Researcher: The target is the addiction module toxin RelE from Pseudomonadota, possibly a single domain of it: MAFVIRYYSVDVQSGIASLPASLIARYIALTERMIDYGPNLGAPHTKALGDGLFELRLKSADGIARVFFALQAGQIIVMLHSLVKKNQKTPPRDLRLAVSRLQEIRRAPR

The starting binder is a nanobody, numbered sequentially along its chain: QVQLVETGGGLVQPGGSLRLSCTASGFSIKYNAMTWYRQAPGKQRELVAVIRADGSSTNYTDSVRGRFTISRDNTKNMVYLQMNSLKPEDTAVYYCNVLNETSWGQGTQVTVSS

Computed backbone of the complex, before any changes:
Amino acid sequence: MAFVIRYYSVDVQSGIASLPASLIARYIALTERMIDYGPNLGAPHTKALGDGLFELRLKSADGIARVFFALQAGQIIVMLHSLVKKNQKTPPRDLRLAVSRLQEIRRAPR
Amino acid sequence: QVQLVETGGGLVQPGGSLRLSCTASGFSIKYNAMTWYRQAPGKQRELVAVIRADGSSTNYTDSVRGRFTISRDNTKNMVYLQMNSLKPEDTAVYYCNVLNETSWGQGTQVTVSS
Repeated sequence: MAFVIRYYSVDVQSGIASLPASLIARYIALTERMIDYGPNLGAPHTKALGDGLFELRLKSADGIARVFFALQAGQIIVMLHSLVKKNQKTPPRDLRLAVSRLQEIRRAPR
Repeated sequence: QVQLVETGGGLVQPGGSLRLSCTASGFSIKYNAMTWYRQAPGKQRELVAVIRADGSSTNYTDSVRGRFTISRDNTKNMVYLQMNSLKPEDTAVYYCNVLNETSWGQGTQVTVSS
């Protein structure tokens, strides 16, 4: 039926809650669509990064943010990491963190 | 059973103040970012404010920034919205929720009119 959003940790949820105001409003609007219609919102909103990792792309007057997520069985979307982009390129550290967390949730399924 | 109950709404004149309360039961809010939304008649529900689980950061939609303050008391399992300098455009049913949760309470009606 509908999808459910989970967070890798309290820190991930809190990081997203700390996004600049227009970016968190955008996050909420897009994730309401993901809950109702599924996580693949298509370009420019979502992008597959390979190996089961995805990114949600947020853009507003306050700037640009990315939220990395993955899918689990049972129509579960797990938010893995977020960042505000201060330059055009996602730092390798943030990508590696998202990948590491994806691998972790795969080893310990709920 | 998980439940969020909003209270504190009412009728107030422009320029007045109200304090909304949200009481959570069936779970602890201390691990969750909490939100206030509002829905005016004939409009979609819109974000008003969000607060981090530990209370260290808050964000607001532009139309309420500087007038509304979200706060939380994790020991009482409550979230609050202090609304100052109220305007007729703030008239709506106000809801609290966990970020991205899809189950809604009854909300509390706020009416701002002269």

How does it sit?

Modeller: Every structure and effect on binding here comes from prediction, not from laboratory measurement. The nanobody lies across a largely helical face of the target. In CDR1, Tyr31 rests on target Val10, and Ala33 on target Gln13, which it also hydrogen-bonds through the backbone. In CDR2, Val50 meets target Ile24, while Arg52 and Asn59 hydrogen-bond around target Ala17 to Leu19. Framework Tyr37 and Leu47 join CDR3 Leu99 around target Ile28, and Asn100 reaches target Ile5, Tyr7, Tyr27 and Thr31.

Researcher: What happens with asparagine 100 to phenylalanine?

Modeller: Predicted affinity is far lower than for the start, our running best. Asn100 hydrogen-bonds to target Tyr7, Tyr27 and Thr31, whereas the mutant has no reliable placement. A phenyl ring cannot supply those bonds, which probably matters.

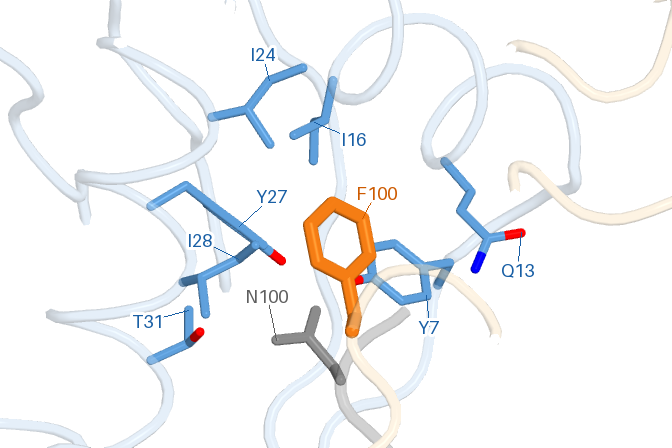
Asparagine 100 to phenylalanine near target Tyr7, Tyr27 and Thr31, with the old side chain gray, the new one orange and target residues blue. Here and below, any dashes link polar atoms that lie close in one sampled model; some don't hold up in repeat predictions, and the text doesn't count them.

Researcher: And valine 98 to glutamine, in CDR3?

Modeller: That mutant is expected to be a weaker binder. Val98 only grazes target Gln13, yet with glutamine the docking becomes uncertain. So faint a contact doesn't explain the loss.

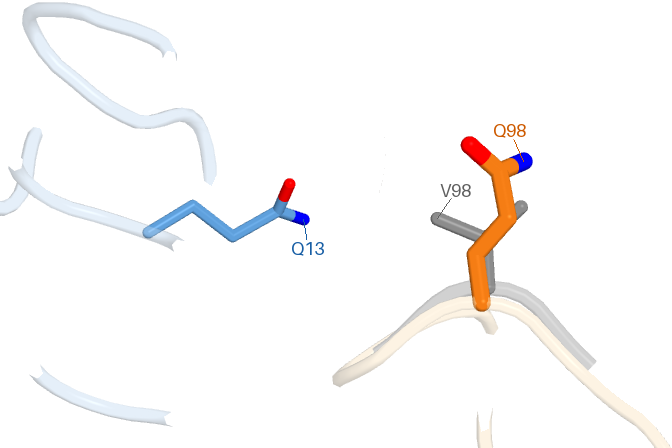
Valine 98 to glutamine beside target Gln13.

Researcher: Suppose we combine asparagine 32 to serine, asparagine 59 to arginine and asparagine 100 to aspartate.

Modeller: By the model, binding is much less likely, and no dependable arrangement emerges. Asn32 only brushes target Gln13, but Asn59 bonds to the backbone of target Ala17 and Leu19. Aspartate keeps the shape of Asn100 while adding charge and losing its side-chain hydrogen-bond donor. Any of these changes could contribute.

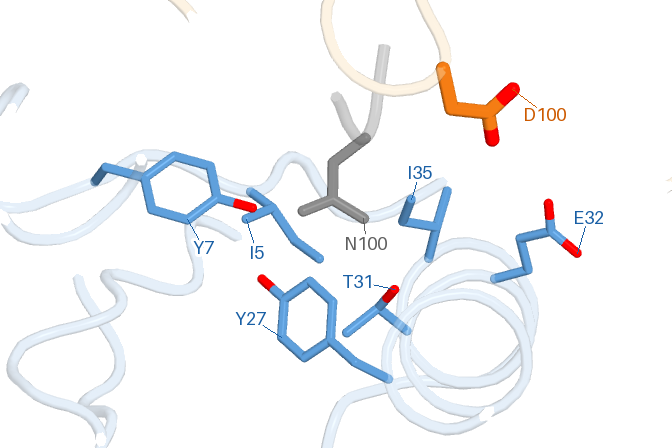
Asparagine 100 to aspartate, laid onto the earlier pose, near target Tyr7, Tyr27 and Thr31.

Researcher: What about asparagine 32 to aspartate alone?

Modeller: It is predicted to bind worse. The light touch on target Gln13 gives way to an unresolved pose. A negative charge may be unwelcome in this part of CDR1, though the contacts cannot show that.

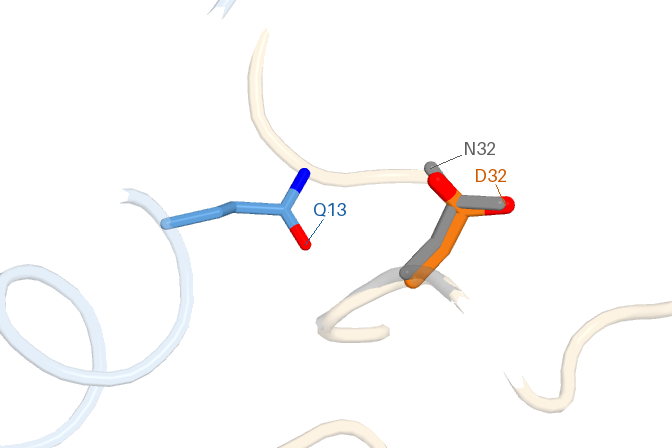
Asparagine 32 to aspartate beside target Gln13.

Researcher: How does leucine 99 to tyrosine fare?

Modeller: Expect a much weaker binder. Leu99 rests against target Ile28, and the tyrosine mutant finds no convincing fit. I infer that a large ring with a hydroxyl is hard to accommodate against this hydrophobic patch.

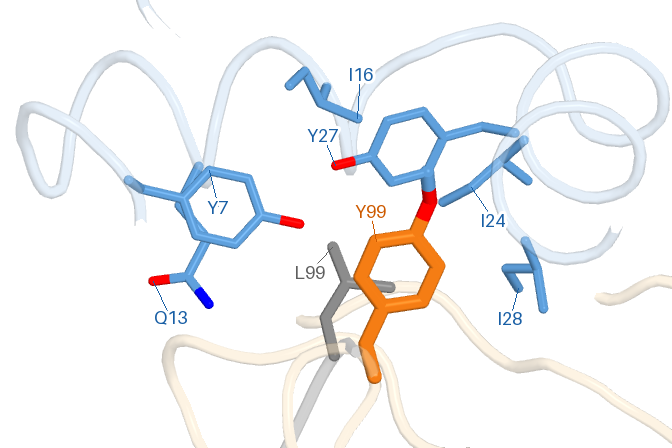
Leucine 99 to tyrosine near target Ile24, Tyr27 and Ile28.

Researcher: And alanine 33 to glutamine?

Modeller: Predicted affinity is much lower. Ala33 lies close enough to target Gln13 for both packing and a backbone hydrogen bond, while the mutant cannot be placed with confidence. There is probably too little room for a long side chain.

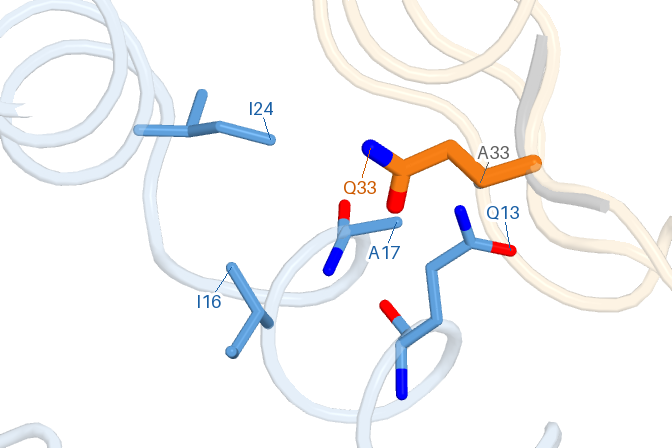
Alanine 33 to glutamine, laid onto the earlier pose, near target Gln13, Ile16 and Ala17.

Researcher: Take tyrosine 31 to leucine with alanine 53 to glutamine.

Modeller: This pair is predicted to bind far better and becomes the running best. Leu31 keeps the contact with target Val10. In CDR2, where Ala53 hardly reached the target, Gln53 lies against Val10 and Ser14 and hydrogen-bonds to Gln13 and Ser14. Binder Leu47 and Val50 also pick up target Ile24 and Ala17, respectively. An amide suits those polar helix residues, but the credit cannot be divided between the mutations.

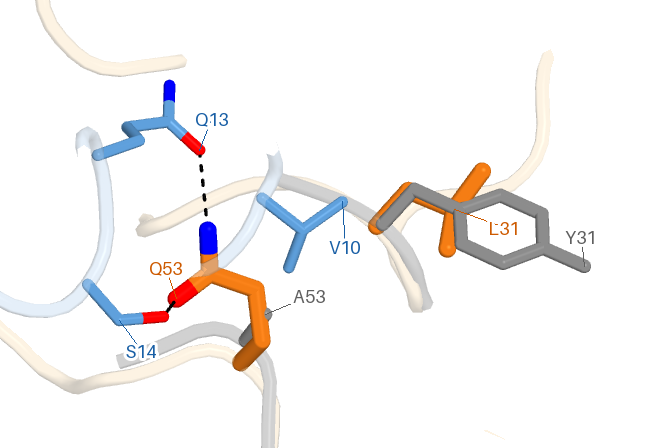
Alanine 53 to glutamine and tyrosine 31 to leucine, with target Val10, Gln13 and Ser14.

Researcher: From there, what of leucine 31 to phenylalanine, arginine 52 to lysine and leucine 99 to phenylalanine?

Modeller: The mutant is less likely to bind, by the model. Phe31 only skims target Val10, though Lys52 settles on target Ser14. Phe99 spreads over target Gln13, Ile16, Ala17, Ile24 and Tyr27 but gives up Ile28. Meanwhile binder Ala33, Leu47 and Thr102 lose their packing on target Gln13, Ile28 and Ile35. The ring may gain its contacts at its neighbours' expense.

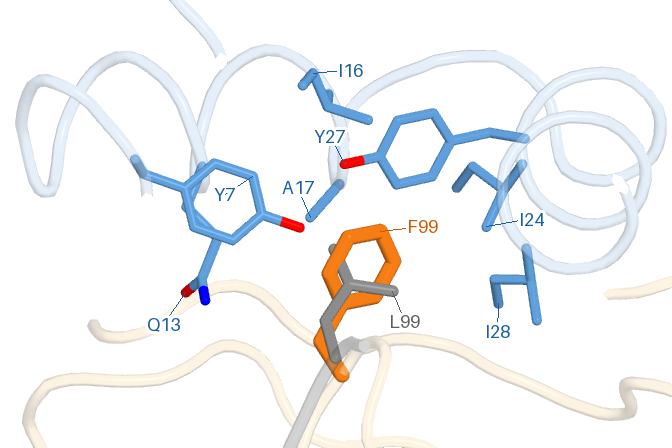
Leucine 99 to phenylalanine among target Gln13, Ile16, Ala17, Ile24, Tyr27 and Ile28.

Researcher: How about leucine 31 to threonine, serine 57 to leucine and asparagine 100 to valine?

Modeller: Predicted affinity falls far below the running best, and the pose is uncertain. Leu31 had covered target Val10, and CDR2 Ser57 had just reached target Ser18. Valine, like phenylalanine, cannot make the side-chain hydrogen bonds of Asn100, a plausible cause that this combination doesn't isolate.

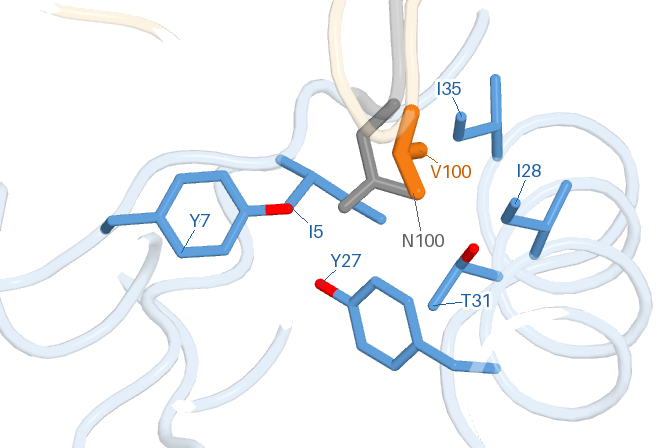
Asparagine 100 to valine near target Tyr7, Tyr27 and Thr31.

Researcher: What about leucine 31 to phenylalanine with alanine 33 to serine?

Modeller: It is expected to be a far weaker binder. Both positions keep their contacts, with target Val10 and Gln13 respectively. The losses are in CDR2: Gln53 drops its bond to target Gln13 and its packing on Ser14, and Asn59 comes off target Ala21. Extra bulk in CDR1 may be nudging the adjacent loop.

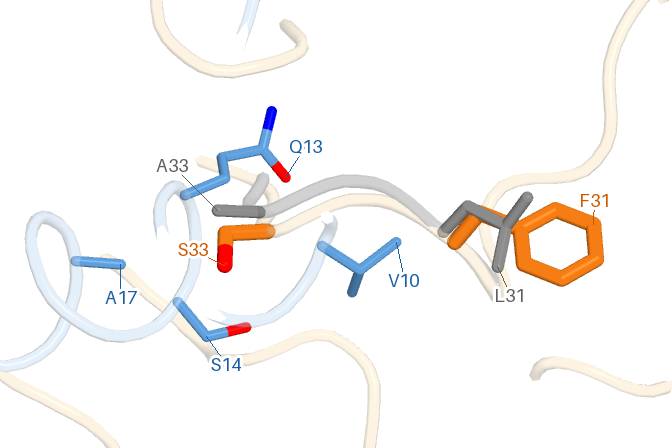
Alanine 33 to serine and leucine 31 to phenylalanine, with target Val10, Gln13 and Ser14.

Researcher: Consider arginine 52 to asparagine, glutamine 53 to serine and threonine 58 to alanine.

Modeller: Predicted affinity is higher, so this is the new running best. Asn52 sits on target Ser14, which arginine had only grazed. Ser53 gives up the glutamine's hydrogen bonds, and position 58 stays clear of the target. However, binder Leu31 gains a backbone bond to target Gln13, and Ser57 bonds to target Ser18. Shorter side chains may let CDR2 settle against the helix, and Gln53 is evidently dispensable here.

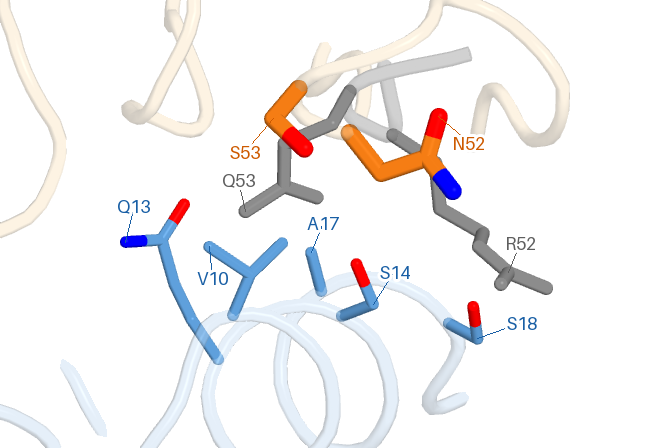
Glutamine 53 to serine and arginine 52 to asparagine, with target Gln13, Ser14 and Ser18.

Researcher: On that design, what do leucine 31 to arginine, asparagine 32 to tyrosine and serine 56 to aspartate do?

Modeller: They make binding far less likely, by the model. Arg31 still meets target Val10 but loses the backbone bond to Gln13. Tyr32 remains marginal, Asp56 has no lasting contact, and Ser53 gains a bond to target Ser14. These modest changes don't account for so large a drop.

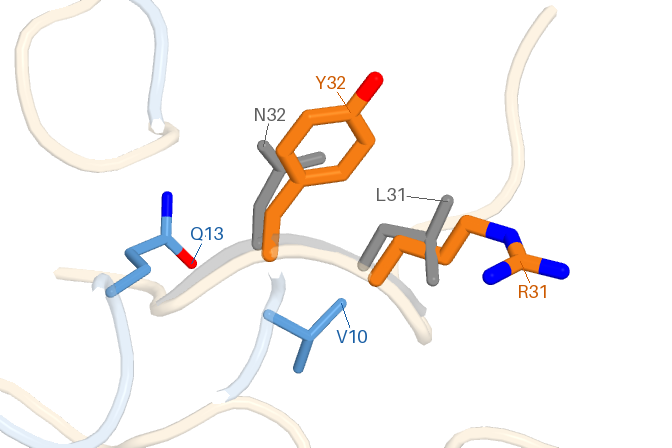
Leucine 31 to arginine and asparagine 32 to tyrosine, with target Val10 and Gln13.

Researcher: And leucine 31 to alanine, asparagine 52 to serine and leucine 99 to asparagine?

Modeller: The mutant is predicted to bind worse, and it sits differently. Ala31 leaves target Val10, Ser52 makes only glancing contacts, and Asn99 keeps target Tyr27 but loses Ile28. Binder Ala33 slides from target Gln13 to Ala17 and Ile24, and Tyr37 bonds to target Glu32. Giving up both leucines plausibly costs hydrophobic contact.

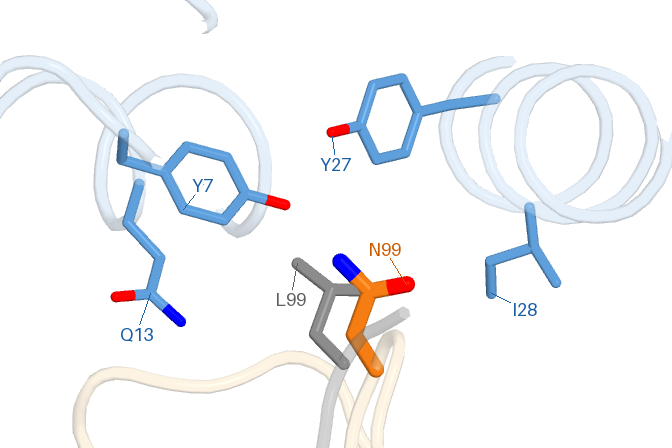
Leucine 99 to asparagine near target Tyr27 and Ile28.

Researcher: What about asparagine 32 to histidine, alanine 33 to methionine and serine 53 to arginine?

Modeller: A much weaker binder is expected, with no trustworthy pose. All three original residues lie by target Gln13, and each replacement is larger. Crowding would agree with the glutamine result at position 33, though no single mutation can be blamed.

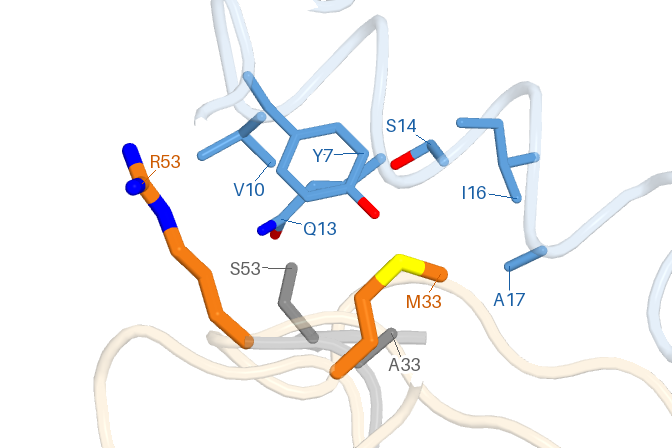
Alanine 33 to methionine and serine 53 to arginine, near target Gln13, Ser14 and Ala17.

Researcher: How does leucine 99 to proline fare?

Modeller: It is predicted to bind better and takes over as the running best. Pro99 keeps target Ile28 and releases Tyr27 as the nanobody shifts. Binder Leu31 and Ala33 lose their backbone bonds to target Gln13, which Asn32 now hydrogen-bonds instead. Ala33 moves onto target Ile24, and Tyr37 bonds to target Glu32. Those last changes also appeared in the Asn99 combination, so they alone are not enough. Proline may help by stiffening CDR3 while keeping a compact, nonpolar surface against Ile28.

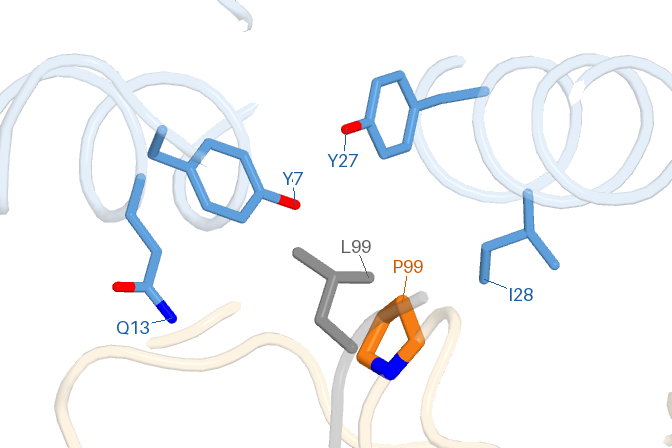
Leucine 99 to proline near target Tyr27 and Ile28.

Researcher: And leucine 31 to valine?

Modeller: Predicted affinity is essentially unchanged, and the running best stays. Val31 trades target Val10 for faint contacts with Gln13, Ser14 and Ala17, and binder Asn52 comes off target Ser18. In this pose the Val10 contact seems to matter little.

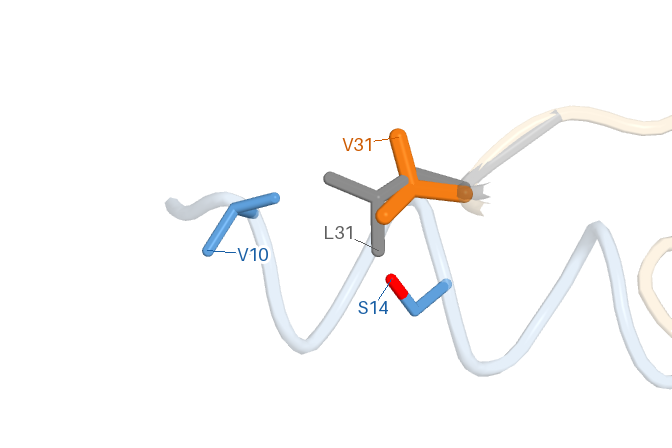
Leucine 31 to valine near target Val10 and Ser14.

Researcher: Which design is best overall?

Modeller: The proline mutant, which has a confidently modelled interface and is predicted to bind far better than the start. It carries Leu31, Asn52, Ser53, Ala58 and Pro99: QVQLVETGGGLVQPGGSLRLSCTASGFSIKLNAMTWYRQAPGKQRELVAVINSDGSSANYTDSVRGRFTISRDNTKNMVYLQMNSLKPEDTAVYYCNVPNETSWGQGTQVTVSS

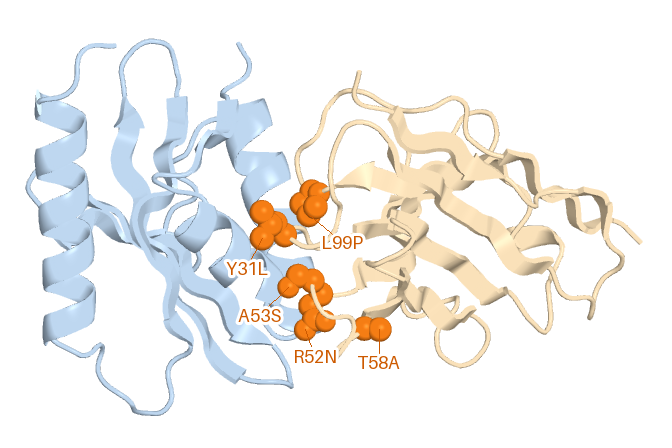
The whole final complex, target pale blue and binder pale orange, with side chains that differ from the start as orange spheres.

Researcher: So what does this target want from a binder?

Modeller: The predictions favor compact nonpolar side chains against its hydrophobic helix face: Ala33 on target Ala17 and Ile24, Val50 on target Ile24, Ala25 and Ile28, and Pro99 on target Ile28. Leucine or valine serves at binder position 31.

They also favor short, neutral polar residues in CDR2, where Asn52, Ser53 and Ser57 hydrogen-bond to the target backbone at Leu19, Ala17 and Ala21, and Asn59 rests on target Ala21 and Ser22. Elsewhere, binder Asn32 bonds to target Gln13, Tyr37 to target Glu32, and Asn100 to target Thr31 while lying against Ile35.

They disfavor enlarging Ala33, aromatic rings at 99, aspartate at 32, glutamine at 98 and replacing Asn100, although some of that evidence comes from combined mutations. Close fit appears to count for more here than a larger side chain that touches more of the target.